# Reshaping a nanobody against a Caenorhabditis remanei PAZ domain protein

The target is a PAZ domain-containing protein from Caenorhabditis remanei, possibly just one domain of it.

Target sequence: MNNSESLRHFLNRECPRWDLRNNIPLVNDRLASFGNLSVSFLHRPQRDPILGRIVIERFNAMDAYFWYRRCKKWMSIEDYFLVHYGYDVRYPKGYVCRLLPAEYKEADCEVGSDNLFPLEVLLINH

Starting nanobody: QVQLVESGGGLVQAGGSLRLSCAASGAISSLKAMTWFRQAPGKEREFVAAVEWGDGDTTYLPSVKGRFTISRDNAKNTVYLQMSSLKPEDTAVYYCGGVRKYQYQASEILAYWGQGTQVTVSS

This is the structural model for those sequences.
Amino acid sequence: MNNSESLRHFLNRECPRWDLRNNIPLVNDRLASFGNLSVSFLHRPQRDPILGRIVIERFNAMDAYFWYRRCKKWMSIEDYFLVHYGYDVRYPKGYVCRLLPAEYKEADCEVGSDNLFPLEVLLINH
Amino acid sequence: QVQLVESGGGLVQAGGSLRLSCAASGAISSLKAMTWFRQAPGKEREFVAAVEWGDGDTTYLPSVKGRFTISRDNAKNTVYLQMSSLKPEDTAVYYCGGVRKYQYQASEILAYWGQGTQVTVSS
């Protein structure tokens, strides 16, 4: 049985008013206190969960850009998720999260999805 | 957090010059680079220029290289875009952007934006 919940629901329960910008440092302290969490992804449901720590960044998917080497241009996280995964971000003004894996694996130089995710795509497994 | 405030936009005739400023404040130690982007109506944001915060290396959009110069004033935490030989196709809203460094990946995220300043070049 899959016993998982969205990160949003997890935060609503564990960190009241987590979405307020000024609370994010305290929310990140609280997240750190849980240690490594088992994380699955809405945009890649068949991929094995990743054990790691979650950090909420105070920027959003539509306004955060990175250098996308394949197209030789700066691309937003929102556009990257559409182009690379076919995932249309539902809340482009929502926060982006960084995932710090418990066991670091050297990844391809493709950027955005290995460590940065729209908050909406993260699922916490229990 | 880093706050960015642009200034210096305006109306200028073709062939003229204009200097944009972007003042950075807040947690500026997290910056790797400062950038300028521009956006004309109905078009995507376009990279214009960047300067590395550490070593001062610069990068330019090919169509502005030789006409635009990006520079910084470390004492004022301010980046400038000196624009010369302006053309009507340079008309756009110019945005200052801040590139944040991430210690776990080679990736750099351009996550801090100013409000933008309008540059209009009349023919």

The site spans strands and loops, mixing hydrophobic and charged residues. The nanobody meets it mainly through its CDR3 loop: Y102 rests on target F59 and R98, I109 on target F59, F66 and L116, and A111 on target F59. L110 lies against target Y65 and W74 and shares a backbone hydrogen bond with that tyrosine. From the framework, F37 and F47 cover target W74, while W113 contacts target Y65 and hydrogen-bonds to the backbone of target D63.

Numbering is sequential along each chain, not an antibody scheme, and residues belong to the nanobody unless marked as the target's. The structures and binding effects here may be plausible, but all are computed, not measured. Each trial modifies the best design so far, called the reference.

## Trial 1: R100Q and A111M

R100, which has no steady partner, loses its charge, and A111, against target F59, grows into methionine. The variant underperforms in silico. It has no reliable pose, so crowding by methionine is only a guess, and the starting design remains the reference.

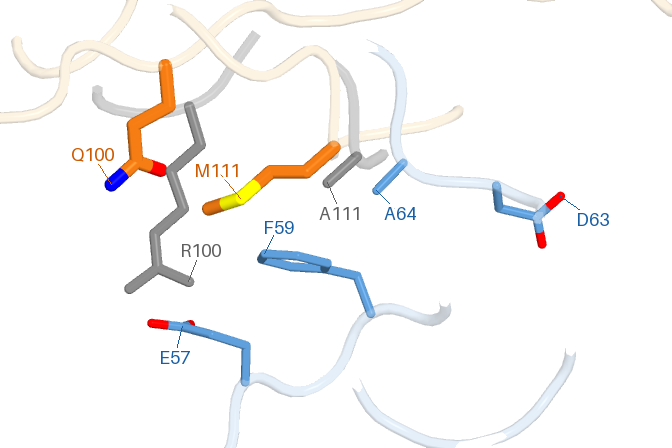
A111M and R100Q near target E57, F59 and D63, with old side chains in gray, new ones in orange and target residues in blue. The close-ups each come from a single predicted structure, whose polar contacts are dashed; only those that persist from model to model count as bonds in the text.

## Trial 2: R100T, I109A and A111N

I109, which spans target F59, F66 and L116, shrinks to alanine. A111, also on target F59, becomes polar asparagine, and the unpartnered R100 becomes threonine. Predicted affinity falls, and the nanobody's placement is uncertain. Removing carbon and adding polarity probably suits this oily patch poorly.

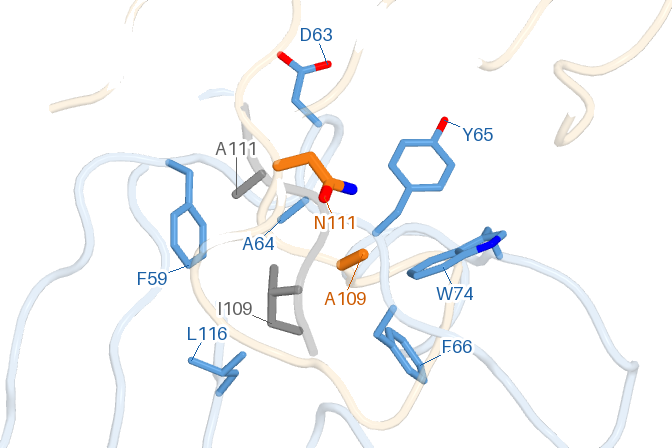
I109A and A111N, laid onto the reference pose, with target F59, F66 and L116.

## Trial 3: R100E, Y102H and L110F

Histidine replaces Y102 on target F59 and R98, phenylalanine replaces L110 on target Y65 and W74, and the charge at position 100 is reversed. This is expected to be a weaker binder. Without a trustworthy pose, the contacts cannot show which change is responsible.

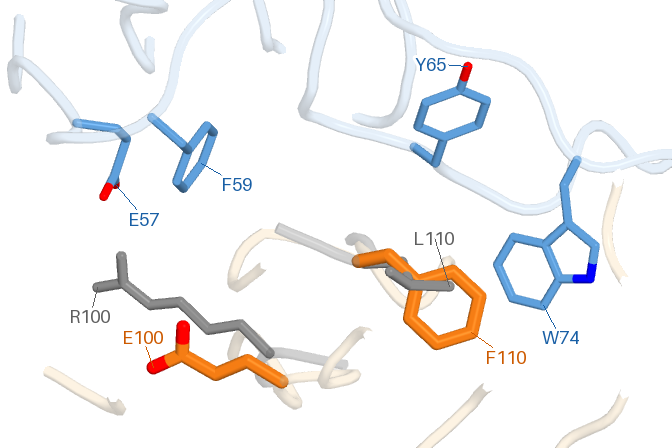
L110F and R100E with target E57, F59, Y65 and W74.

## Trial 4: Y104G, S107P and I109M

Y104, which grazes target L100 and the target's own Y104, becomes glycine. S107, just reaching target V111, becomes proline, and methionine takes the place of I109 on the hydrophobic patch. The changes are expected to reduce affinity, and no clear binding mode emerges. Altered loop flexibility or the loss of isoleucine's branched shape could be responsible.

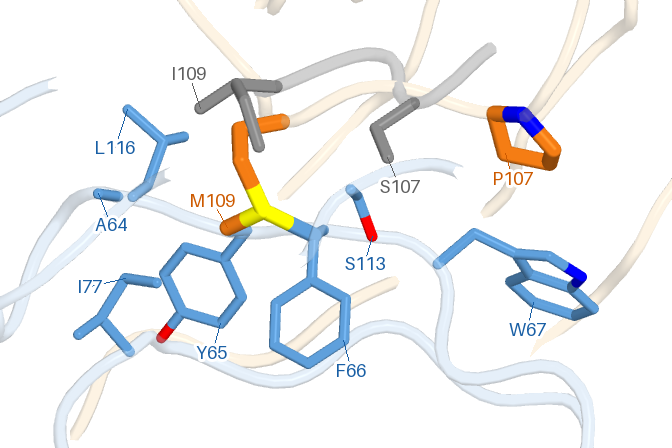
I109M and S107P with target Y65, F66, S113 and L116.

## Trial 5: Y102L and Q103P

Y102, lying on target F59 and R98, becomes leucine, while its neighbour Q103, with no stable contact, becomes proline. Predicted affinity rises sharply, and this variant becomes the reference.

L102 keeps both of tyrosine's partners and also reaches target L116, and the backbone of P103 hydrogen-bonds to target R98. Further away, framework R45 gains a salt bridge with target D63, Q105 settles against target R98, and the S107 backbone bonds to target D114. Leucine may fit the hydrophobic surface more closely while proline restricts the loop to a suitable shape, but the credit belongs to the pair.

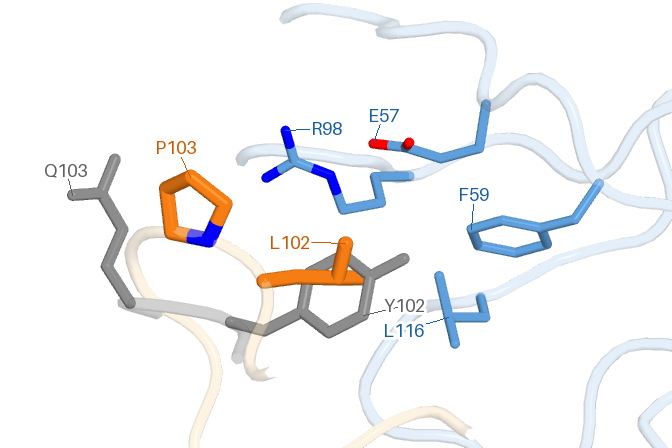
Y102L and Q103P with target F59, R98 and L116.

## Trial 6: P103L and I109S

P103, whose backbone bonds to target R98, becomes leucine. I109, on target F59, F66 and L116, becomes serine. The variant underperforms badly in silico and has no dependable pose. Plausibly it gives up both a restraint on the loop and a hydrophobic anchor.

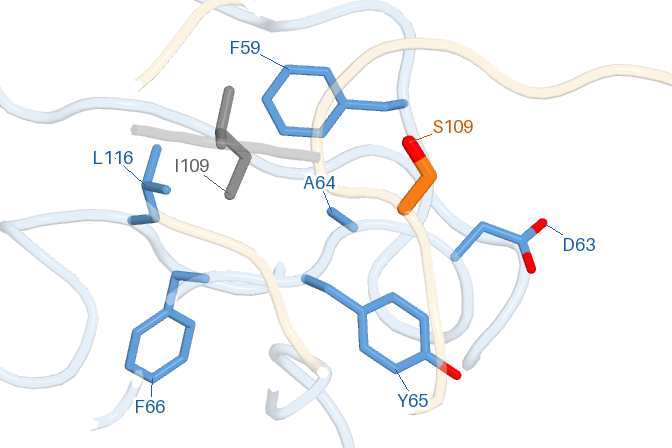
I109S, laid onto the reference pose, with target F59, F66 and L116.

## Trial 7: R100K and I109S

Serine again replaces I109 on the hydrophobic patch, now with P103 intact and lysine in place of the unpartnered R100. Predicted affinity falls steeply, and the complex cannot be modelled with confidence. Since lysine preserves the positive charge, the likelier cause is a small polar residue facing nonpolar side chains.

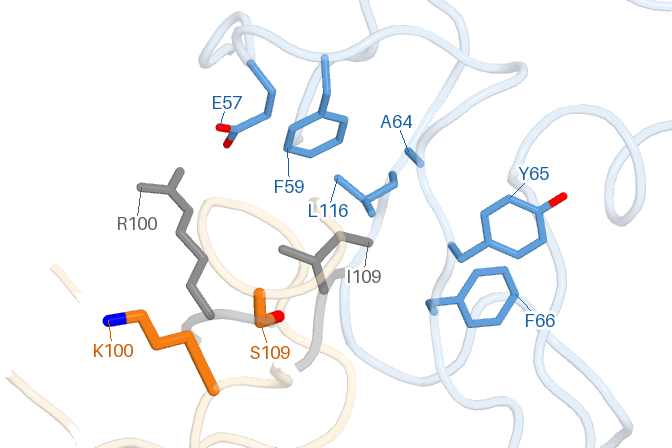
I109S and R100K with target E57, F59, F66 and L116.

## Trial 8: R100K, S107K and L110V

Lysines replace the unpartnered R100 and S107, which contacts target D114 and bonds to it through the backbone. L110, on target Y65 and W74, shortens to valine. Predicted affinity is essentially unchanged, so the reference stays.

V110 preserves leucine's partners and backbone bond. K100 brushes target E57, and K107 skims target C109 and V111. Q105 trades its contact with target R98 and its bond to target D114 for a bond to target N115, while V99 leaves target W74. Unless the effects cancel, all three changes are tolerated, which points further toward I109S as the problem in trial 7.

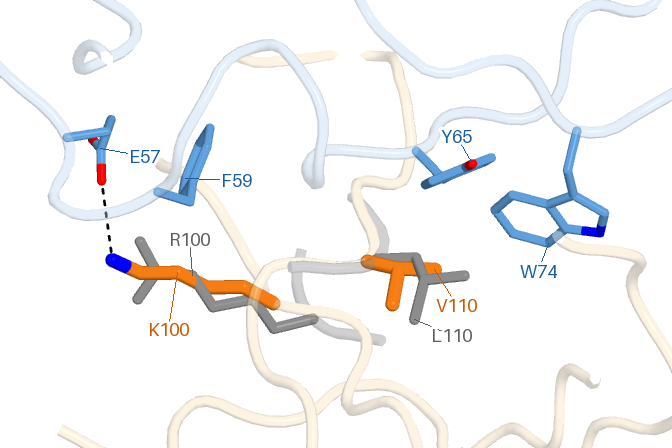
L110V and R100K with target E57, F59, Y65 and W74.

## Trial 9: I109F and L110K

I109, against target F59, F66 and L116, becomes phenylalanine, and L110, against target Y65 and W74, becomes lysine. The result is expected to be a much weaker binder. No convincing pose is available, but the ring may be too bulky, and burying lysine's charge may be costly.

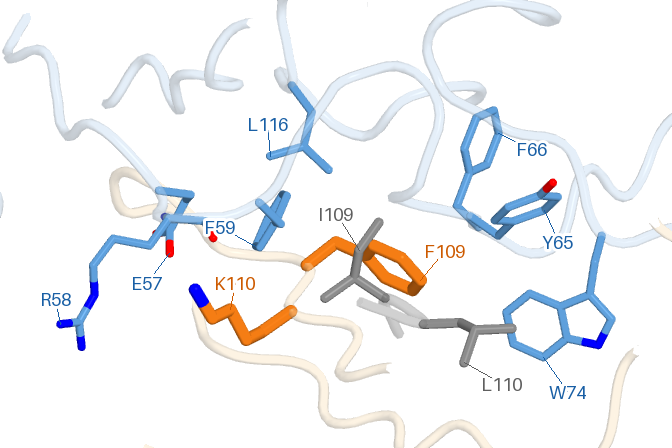
I109F and L110K, laid onto the reference pose, with target F59, Y65, F66 and W74.

## Trial 10: R100Y and I109L

I109 on the hydrophobic patch becomes its isomer leucine, and R100, still without a steady contact, becomes tyrosine. The modelled interface deteriorates.

L109 holds target F59 but loses target F66 and L116, and Y100 only grazes target F59. Q105 shifts from target D114 to target L116. Although the tyrosine may contribute, this suggests that position 109 depends on where the side chain branches as well as on hydrophobicity.

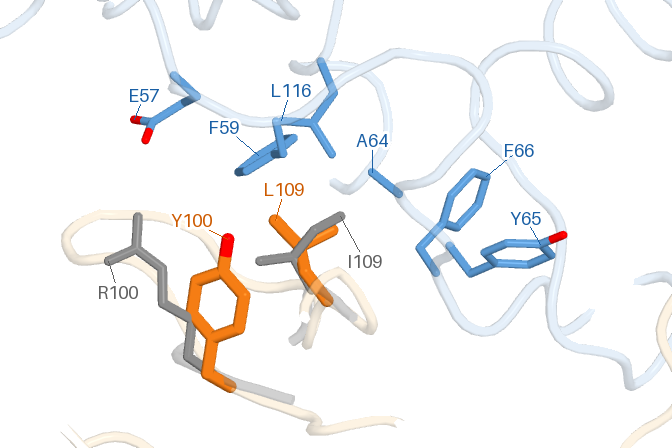
I109L and R100Y with target F59, F66 and L116.

## Trial 11: L102V and L110F

L102, touching target F59, R98 and L116, shortens to valine, while L110, on target Y65 and W74, enlarges to phenylalanine. The pair is expected to reduce affinity greatly, and the pose is unresolved. Valine may fall short of its partners, or phenylalanine, also present in trial 3, may crowd the target's rings.

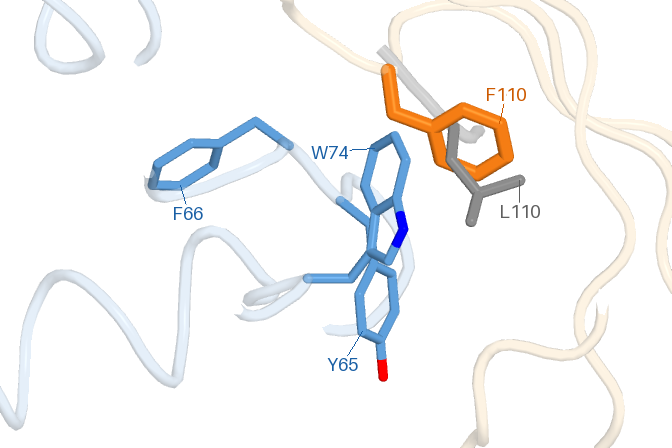
L110F with target Y65, F66 and W74.

## Trial 12: A106T, E108P and A111V

Threonine replaces A106, whose backbone bonds to target D114. Proline replaces E108, which lightly touches target Y65, F66, W67 and W74, and valine replaces A111 on target F59. The variant outperforms the reference in silico and takes its place.

T106 hydrogen-bonds to target D114, P108 skims target Y65 and F66, and V111 stays on target F59. Y104 gains packing against target L100, and Q105 against target N115 and L116. In exchange, P103 loses its bond to target R98, and Q105 loses its contact there and its bond to target D114. More carbon beside target F59, less charge near the aromatic rings or a stiffer loop could each help.

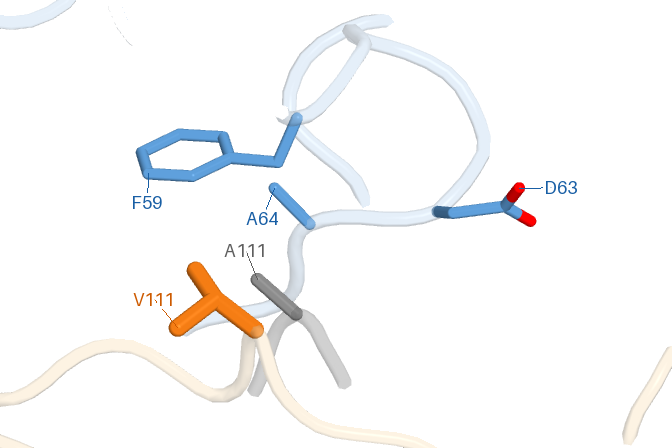
A111V with target F59, D63 and A64.

## Trial 13: T35V, Y104F and V111L

T35 in CDR1, at the edge of target W74, becomes valine. Y104, which lies on target L100 and target Y104 and bonds through its backbone to target N115, loses its hydroxyl. V111, on target F59, becomes leucine. Predicted affinity falls.

F104 and L111 retain their predecessors' contacts, V35 has no steady partner, and T106 loses its bond to target D114. These small differences do not clearly explain the result.

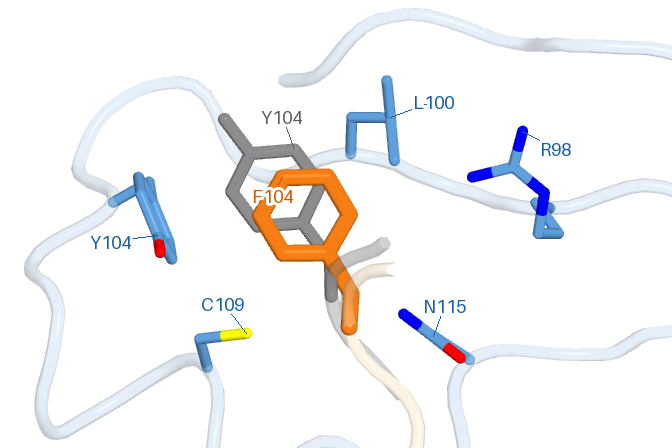
The nanobody's Y104F with the target's R98, L100, Y104 and N115.

## Trial 14: V99G and Q105G

Glycines replace V99, which rests on target W74, and Q105, which contacts target N115 and L116 and bonds to the former's backbone. The changes are expected to enhance affinity, making this the new reference.

G99 makes no lasting contact, and G105 only brushes target R98 and D114. However, L102 now reaches target D114, and P103 recovers its bond to target R98. Y104 loses its packing on target L100, and T106 its bond to target D114. The contacts alone do not explain the gain, but glycine's backbone freedom may let neighbouring residues seat better.

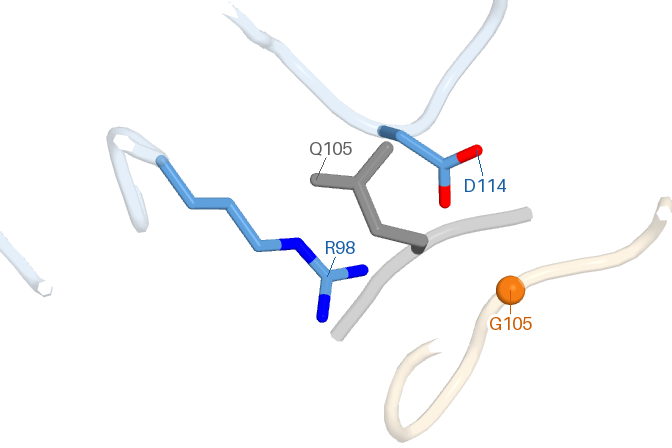
Q105G with target R98 and D114, with the previous nanobody laid onto the new pose.

## Trial 15: P103V and P108S

P103, bonded through its backbone to target R98, becomes valine, and P108, lightly touching target Y65 and W74, becomes serine. The modelled interface deteriorates, and both prolines stay.

V103 merely grazes target R98, without the hydrogen bond, and S108 remains peripheral. I109 slips from target F66 toward target A64. One or both prolines probably help by holding the loop in position.

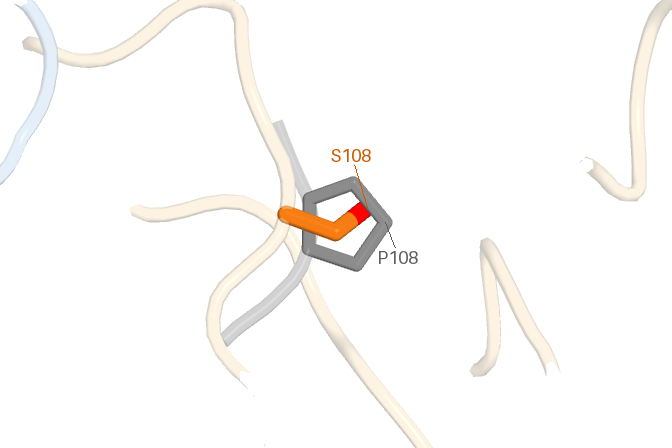
P108S, with no target residue close enough to be drawn.

## The resulting design

The best design comes from trial 14 and carries V99G, Y102L, Q103P, Q105G, A106T, E108P and A111V. Its interface is modelled with confidence, and it is expected to be a much stronger binder than the start.

Final sequence: QVQLVESGGGLVQAGGSLRLSCAASGAISSLKAMTWFRQAPGKEREFVAAVEWGDGDTTYLPSVKGRFTISRDNAKNTVYLQMSSLKPEDTAVYYCGGGRKLPYGTSPILVYWGQGTQVTVSS

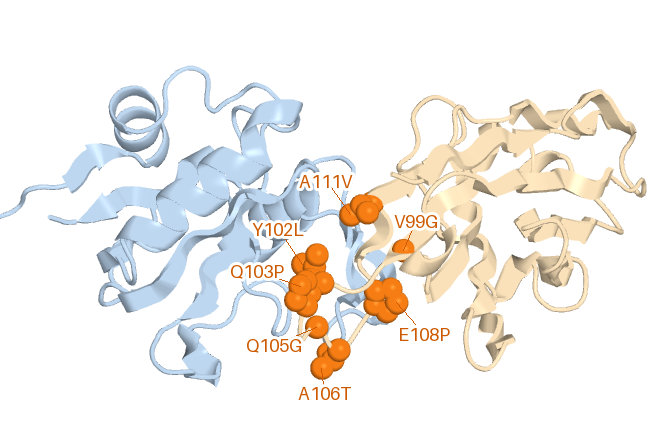
The whole final complex, with the target in pale blue, the nanobody in pale orange and the side chains that differ from the start as orange spheres.

## What this target wants

The predictions favor branched aliphatic side chains on the target's hydrophobic surface: L102 on target F59 and L116, I109 on target F66 and L116, L110 on target Y65 and W74, and V111 on target F59. Valine also appears acceptable at 110. The framework aromatics F37, F47 and W113, never varied here, complete the cover over target Y65 and W74.

Polar contacts surround this core. The backbones of L110 and P103 bond to target Y65 and R98 respectively, W113 bonds to target D63, and R100 ends up in a salt bridge with target E57. Loop shape seems to matter too, with prolines favored at 103 and 108 and glycines at 99 and 105.

The predictions argue most consistently against replacing I109, since every variant that does so underperforms, even with leucine. They also disfavor designs with phenylalanine or lysine at 110, valine or histidine at 102, or the prolines removed. Because the changes always come in groups, each single-position preference remains an inference.